Reading the interface between a minibinder and a SUKH-4 immunity protein

Our starting design is a three-helix minibinder of 74 residues, set against the SUKH-4 immunity protein from Streptomyces.

The target: MTTTDTESLLGRLLGIPEAEEFLAWPGDFEPSRAGHGAEIRLPSGAPLQAIAGDGGGGTYYQVGAGTGAGRPVLYAGFEGEGGLIAESLPEALELLIGLPYWQDCLPGRGFPLVGLEAEYRSTFPDLDDRRDRVAGLLGLGRPPAPDLVRRLHASVGRSAPDYLPLGPDGSGYAPLG

The starting binder: GPTHLEYRKLSPLEKFLVIRQTFLNHLEIQSDQLEAKVEASGGDGELLAAAEEDFRQKVNYETGPFRRRAARIK

This is the structural model for those sequences.
């Protein structure tokens, strides 16, 4: 149970250069891109608060009324896949820090974690130090990668049908993965 | 670019061109960051070399996700 507001947590992220830089790249999570995505709604009518976007036209949202960072996080992708990726903004940020390649970890993708991580480490040799610093500066944990994948799959798996986005014409997004 | 509904109706080649465009957008972001680092370097050779190496590493990393997305086109 978190008492932190979304705006406070995002403001903290934006006020810490190393955290903002890491989440922008390799995290591909930029609050300045929150307005760049397609218009969507949920079948229930639950409010959506756009909180960040990626370079490919995808958008991250918090789901539900209120202002708390404890609300679930939904991703709507440009290619028409969408759903919950985390049960709170802190969980989503832990996911992005630990698995910036989280989209390759979705159900059914079939890429071994060892290979994805090795590819990433060959690019960023100080990766664990950066992850630890960013997580520490944001007050977040560093769950092991298999735990992050299990959390991601659980949130994705509970998304249909209530958390699959609808476009303006009522057409539905496919589940993530 | 197209909406999610329009994307799903595209031919495999057209889907590839959309995915290619998202890849190019990411490269443009990295190129802009490189230019900023070069300007900030004031011509310092070590700073320039570090900026070029950083750019090359990020560009090289971007090809993995792009290839994996392209391989999923139906």
């Amino acid at each position: 149970m978190t008492t932190t507001d979304t705006e406070s947590l995002l403001g903290r992220l934006l006020g810490i250069p190393e955290a903002e830089e890491f989440l922008a790249w390799p995290g591909d999570f930029e609050p300045s891109r929150a307005g760049h995505g397609a218009e969507i709604r949920l079948p229930s009518g639950a409010p959506l608060q756009a909180i960040a976007g990626d370079g490919g036209g995808g958008t991250y949202y918090q789901v539900g009324a209120g202002t708390g960072a404890g609300r679930p996080v939904l991703y709507a992708g440009f290619e028409g896949e969408g759903g919950l990726i985390a049960e709170s903004l802190p969980e989503a940020l832990e996911l992005l820090i630990g698995l910036p390649y989280w989209q390759d970890c979705l159900p059914g993708r079939g890429f071994p974690l060892v290979g994805l991580e090795a590819e990433y480490r060959s690019t960023f040799p100080d990766l664990d130090d950066r992850r630890d610093r960013v997580a520490g500066l944001l007050g977040l944990g560093r769950p092991p990668a298999p735990d992050l994948v299990r959390r991601l799959h659980a949130s994705v798996g509970r998304s249909a049908p209530d958390y699959l986005p609808l476009g303006p014409d009522g057409s539905g997004y496919a589940p993530l993965g | 670019g197209p909406t999610h509904l329009e994307y799903r109706k595209l031919s495999p080649l057209e889907k590839f061109l959309v995915i290619r465009q998202t890849f190019l957008n990411h490269l443009e972001i990295q190129s802009d960051q490189l230019e900023a680092k070069v300007e900030a370097s004031g011509g310092d050779g070590e700073l320039l070399a570090a900026a070029e190496e950083d750019f090359r590493q990020k560009v090289n990393y971007e090809t993995g996700p792009f290839r994996r997305r392209a391989a999923r086109i139906k």

The binder's first two helices lie against target loops around Gly55, Phe78 and Tyr173. Its third helix covers the target's Trp25 and extends arginines toward the target's acidic Glu79, Asp104 and Glu119. Every structure and outcome here is computed, and none has been confirmed by experiment. Each step modifies the best design so far, which we call the reference.

We begin with I19L, in helix 2, where Ile19 only grazes the target's Glu79. Against the reference, predicted binding is a tie. Leucine rests more fully on Glu79, but this exchange of similar hydrophobic side chains seems to matter little, and Ile19 stays.

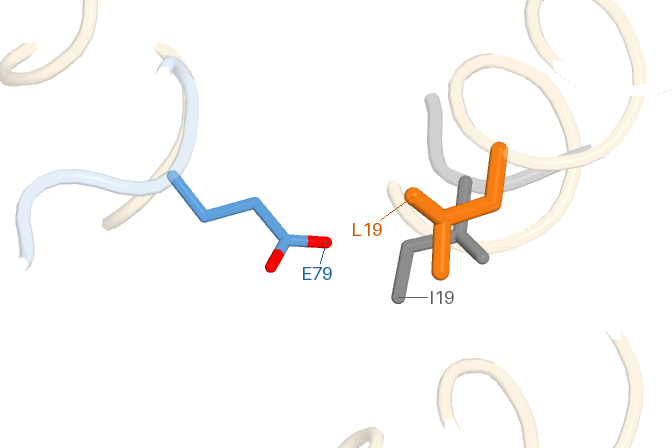
I19L beside target Glu79, with the old side chain gray, the new one orange and target residues blue. The close-ups each come from a single predicted structure, whose polar contacts are dashed; the text goes by what most predictions agree on, which may be fewer bonds.

Next come R68K and R69E, in helix 3. Arg68 lies against the target's Phe111 and Leu116 and forms salt bridges with its Asp104 and Glu119, while Arg69 pairs with its Glu79. The variant is expected to bind more weakly than the reference. It has no reliable modelled position, though placing a negative charge by Glu79 is a plausible cause.

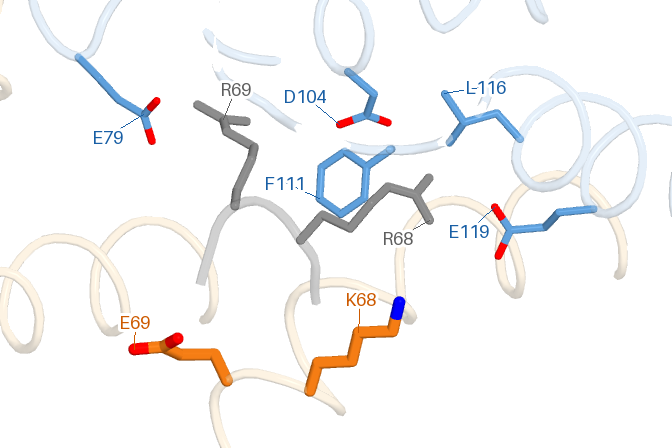
R68K and R69E laid onto the earlier pose, with target Glu79, Asp104 and Glu119.

Now take H4R and H26Q. His4, in helix 1, touches the target's Tyr173; His26, in helix 2, hydrogen-bonds to its Asp28 and touches its Gly55. When you put both substitutions in, predicted affinity falls. The binder's placement becomes uncertain, and we cannot divide the blame between them.

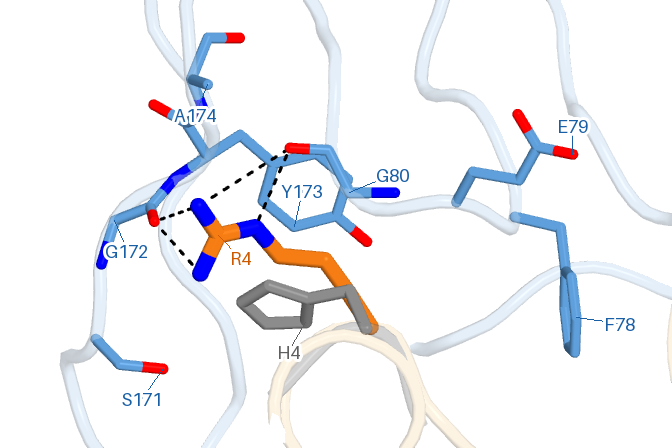
H4R near target Phe78 and Tyr173.

H26S changes only the histidine that bonds to the target's Asp28. It is a predicted loss for binding. No dependable structure emerges, but serine may be too short to reach a polar partner on the target.

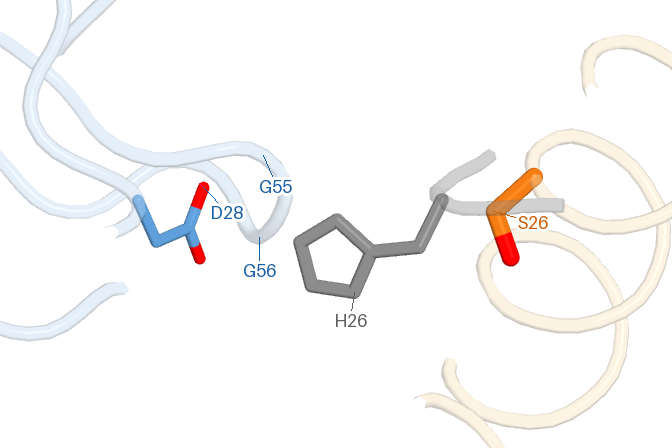
H26S with target Asp28, Gly55 and Gly56.

H4P replaces the other histidine, the one against the target's Tyr173. The complex is predicted to be far tighter than with the reference. Pro4 nestles among the target's Ala38, Phe78 and Tyr173, and the binder shifts, giving up the bond from its His26 to target Asp28. Proline is well tolerated at the start of a helix, and its compact ring probably suits this aromatic patch. We carry H4P forward.

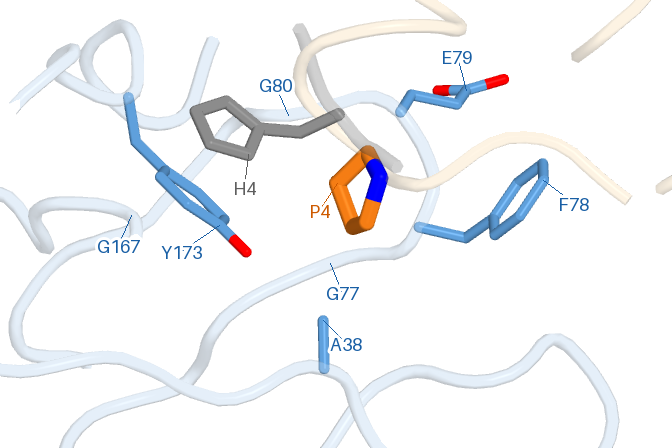
H4P among target Ala38, Phe78 and Tyr173.

The binder is next altered by R68H, at the arginine bridging the target's Asp104 and Glu119. Its modelled grip is greatly loosened. In a shifted pose, histidine manages a hydrogen bond to Asp104 but loses both salt bridges and the packing against target Phe111 and Leu116. This site appears to need arginine's reach and charge.

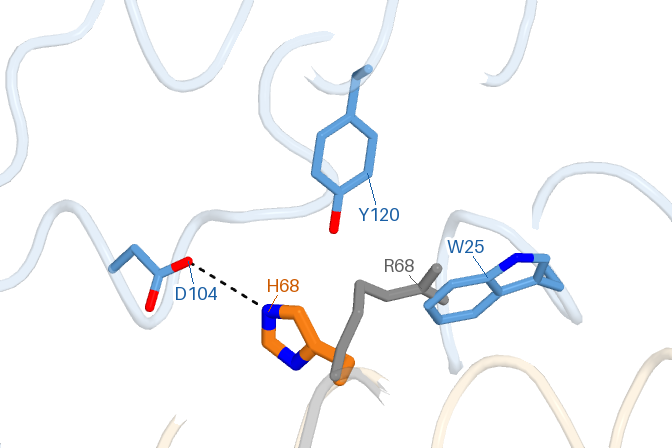
R68H with target Trp25, Asp104 and Tyr120, the old binder laid onto the new pose.

P2Y and P4V replace two prolines: Pro2, in a loop against the target's Phe78, and Pro4, in its aromatic patch. In predicted binding, the advantage goes to the reference by a wide margin. Tyr2 hardly reaches Phe78, and Val4 meets the target's Gly80 and Tyr173 but leaves its Ala38 and Phe78. Lost packing or lost backbone rigidity could be responsible.

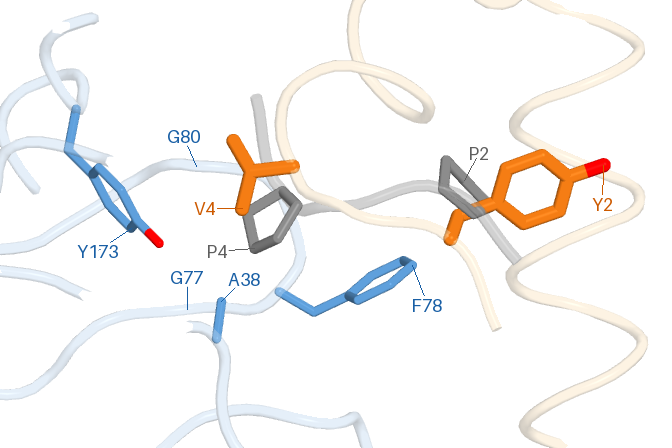
P2Y and P4V near target Ala38, Phe78 and Tyr173.

Consider L5K with Y61I. Leu5, in helix 1, touches the target's Ser171 and Tyr173. Tyr61, in helix 3, sits among its Trp25, Tyr120 and Phe124 and hydrogen-bonds to its Pro26 backbone. This variant is expected to bind more strongly than the reference. Lys5 makes a backbone hydrogen bond with target Ser171, Ile61 retains target Trp25 and Tyr120, and a shift brings the binder's Thr3 to target Asp169. The new polar contacts may outweigh the reduced packing, though neither substitution is tested alone. Both enter the reference.

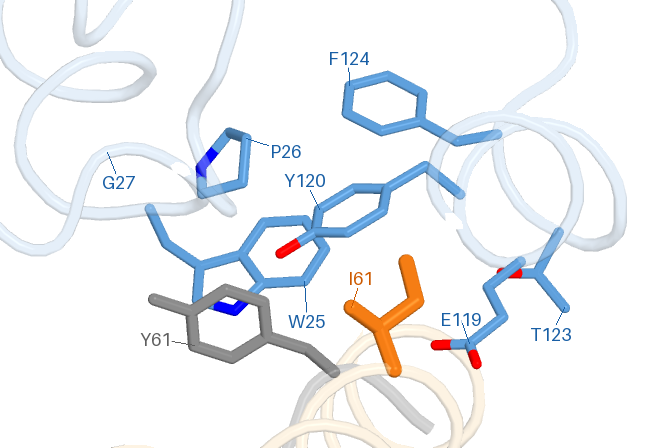
Y61I with target Trp25, Pro26, Tyr120 and Phe124.

The next step combines R8Y, N25H and I61M. Arg8, in helix 1, bonds to the backbone of target Gly172; Asn25, in helix 2, skims target Gly55; and Ile61 contacts target Trp25 and Tyr120. When you make these substitutions, computed affinity falls sharply. His25 settles on Gly55 and Met61 adds target Thr123, but Tyr8 makes only glancing contacts. The missing hydrogen bond may contribute, although the contacts hardly explain so large a drop.

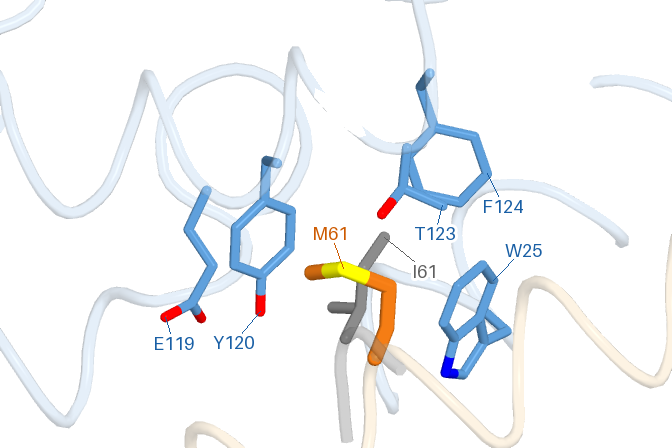
I61M with target Trp25, Tyr120 and Thr123.

Y7F and I19P change residues in helices 1 and 2 that both lean on the target's Glu79. The pair is a predicted loss for binding. Phe7 adds contact with target Phe78, while Pro19 largely withdraws from Glu79. Proline within a helix interrupts backbone hydrogen bonding, so strain in helix 2 is a reasonable suspicion.

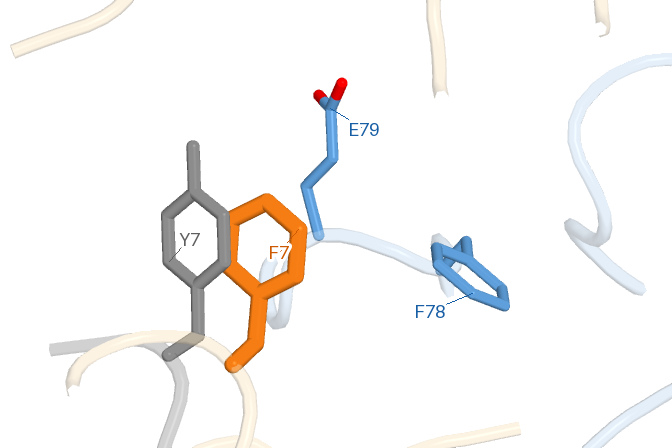
Y7F beside target Phe78 and Glu79.

Now we try I29T with R69I. Ile29, in helix 2, rests on the target's Arg33 and Gly55, and Arg69 pairs with its Glu79. The predicted complex is much looser than with the reference. There is no trustworthy pose to inspect, but threonine offers less hydrophobic surface and isoleucine cannot form a salt bridge, and either could matter.

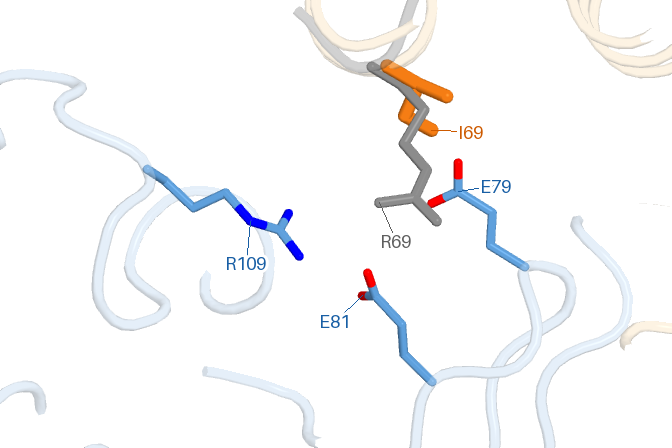
R69I near target Glu79, Glu81 and Arg109.

The binder is then altered by H26L, I61L and R72E. In the reference, His26 again bonds to target Asp28, Ile61 meets target Trp25 and Tyr120, and Arg72, in helix 3, lies against the like-charged target Arg109. The computed grip is loosened considerably. Yet Glu72 forms a salt bridge with Arg109, and Leu61 touches more of the target. Leu26, however, cannot make the bond to Asp28, and an added negative charge may suit this largely acidic surface poorly. Attractive individual contacts need not add up to a better design.

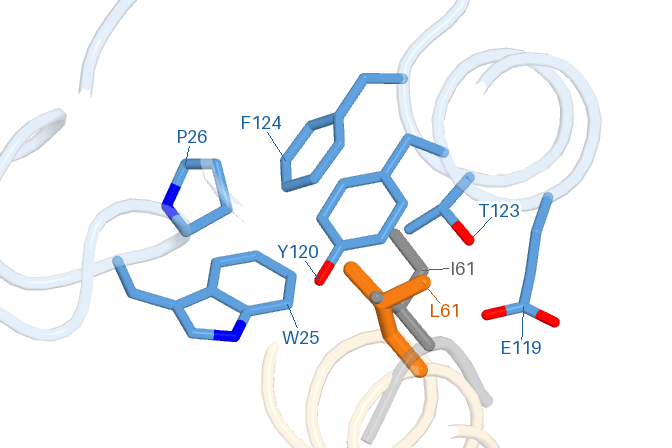
I61L with target Trp25, Tyr120 and Phe124.

Take Q30V with I61Y. Gln30, in helix 2, just brushes the target's Trp25, while Ile61 contacts both that ring and target Tyr120. Here predicted binding favors the variant over the reference. Val30 packs against Trp25, and the restored Tyr61 meets the target's Trp25, Glu119 and Tyr120. Together they probably enclose the tryptophan better, and we keep both.

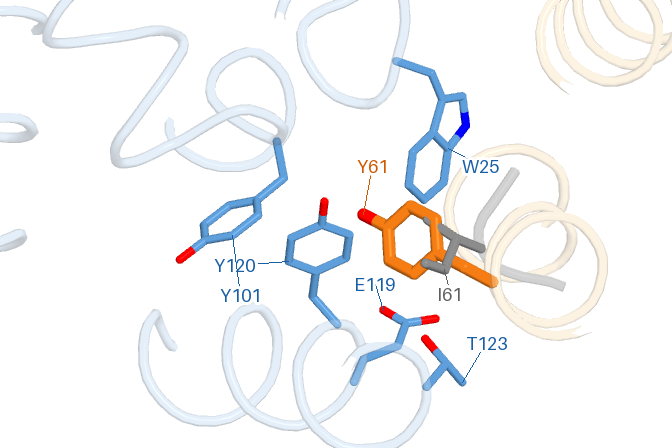
I61Y with target Trp25, Glu119 and Tyr120.

T22F enlarges a helix 2 residue that sits on the target's Gly56. The variant is expected to bind far more weakly than the reference. Phe22 spreads over the target's Gly56, Gly57 and Phe78, but the binder moves, and its Thr3 loses hold of target Pro168 and Asp169. In this setting, accommodating the ring seems to cost more than it returns.

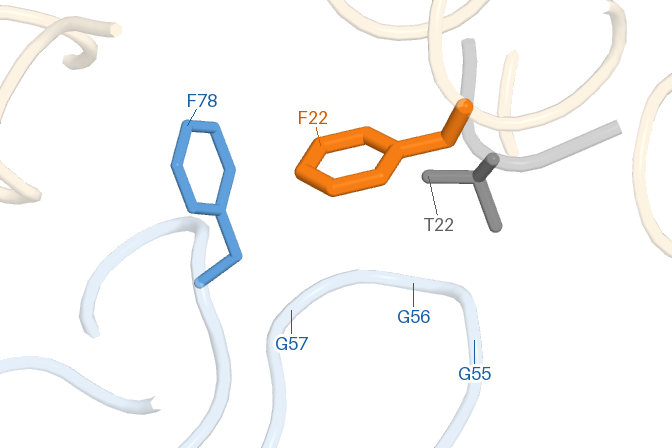
T22F against target Gly56, Gly57 and Phe78.

P65K replaces a helix 3 proline that scarcely reaches the target's Glu119. When you put it in, predicted affinity drops steeply. Lys65 finds no stable partner, and the binder's Ile29 loses contact with target Ala24. Removing proline may reshape the helix, but the contacts offer no clear explanation.

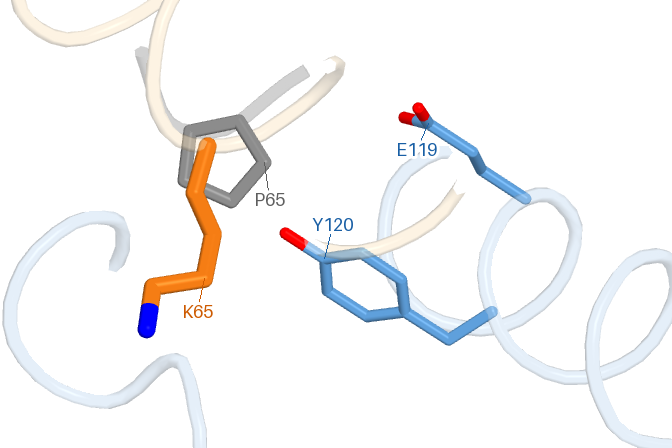
P65K near target Glu119 and Tyr120.

Next are T22I, Q33H and R69E. Thr22 touches target Gly56, Gln33 in helix 2 bonds to the backbone of target Glu21, and Arg69 pairs with target Glu79. The set is a large predicted loss for binding, with no convincing placement. Charge reversal beside Glu79 is again a suspect, although position 69 is never changed alone.

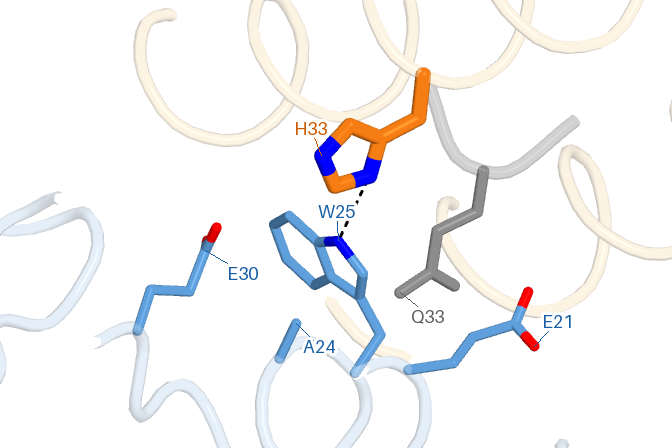
Q33H near target Glu21, Ala24 and Trp25.

Now combine T22F, H26Q and P65K. Thr22 rests on target Gly56, His26 bonds to target Asp28, and Pro65 grazes target Glu119. The complex is predicted to be tighter than with the reference, so all three are kept. The binder shifts, and Phe22 again covers the target's Gly56, Gly57 and Phe78. Gln26 hydrogen-bonds to target Arg33, while Lys65 now forms a salt bridge with Asp28. Each substitution has appeared in a losing variant, two of them alone. Plausibly, replacing His26 frees Asp28 for the lysine, which supports a pose that accommodates the phenylalanine.

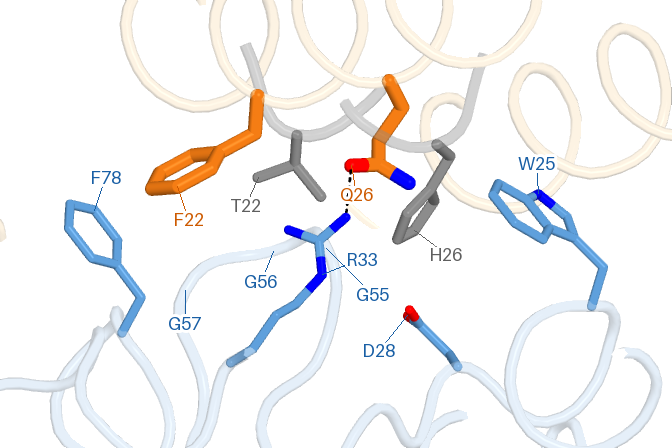
H26Q and T22F with target Asp28, Arg33, Gly56 and Phe78.

This variant is the best of the series, with far stronger predicted binding than the start. It carries H4P, L5K, T22F, H26Q, Q30V and P65K.

Its sequence: GPTPKEYRKLSPLEKFLVIRQFFLNQLEIVSDQLEAKVEASGGDGELLAAAEEDFRQKVNYETGKFRRRAARIK

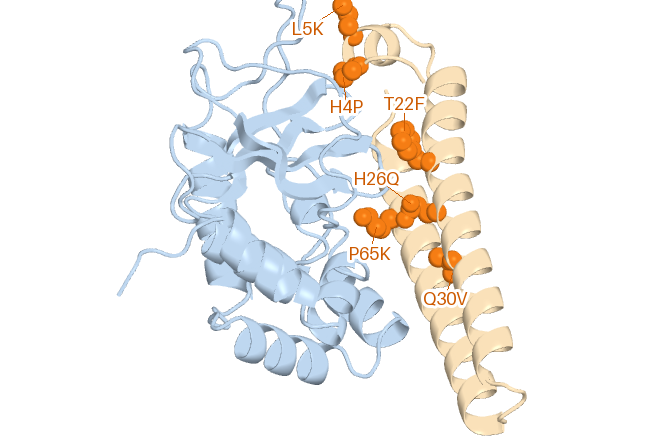
The whole final complex, with the target pale blue, the binder pale orange and side chains that differ from the start as orange spheres.

So what does this target want? The predictions favor long, positive side chains facing its acids: binder Arg68 between target Asp104 and Glu119, Arg67 at target Glu119, Arg69 and Arg72 at target Glu79, and Lys5 at target Asp169. They favor nonpolar cover for its aromatic rings, with a compact proline at binder position 4 against target Tyr173, and the binder's Val30 and Tyr61 around target Trp25. At binder position 26, they favor a polar side chain long enough to hydrogen-bond across the interface.

They disfavor shortening the binder's Arg68, and variants that remove its Arg69 or put proline inside helix 2 also fare poorly, though other substitutions accompany those. An aromatic ring at binder position 22 and a lysine at 65 are each disfavored alone; the predictions favor them as a set with Gln26.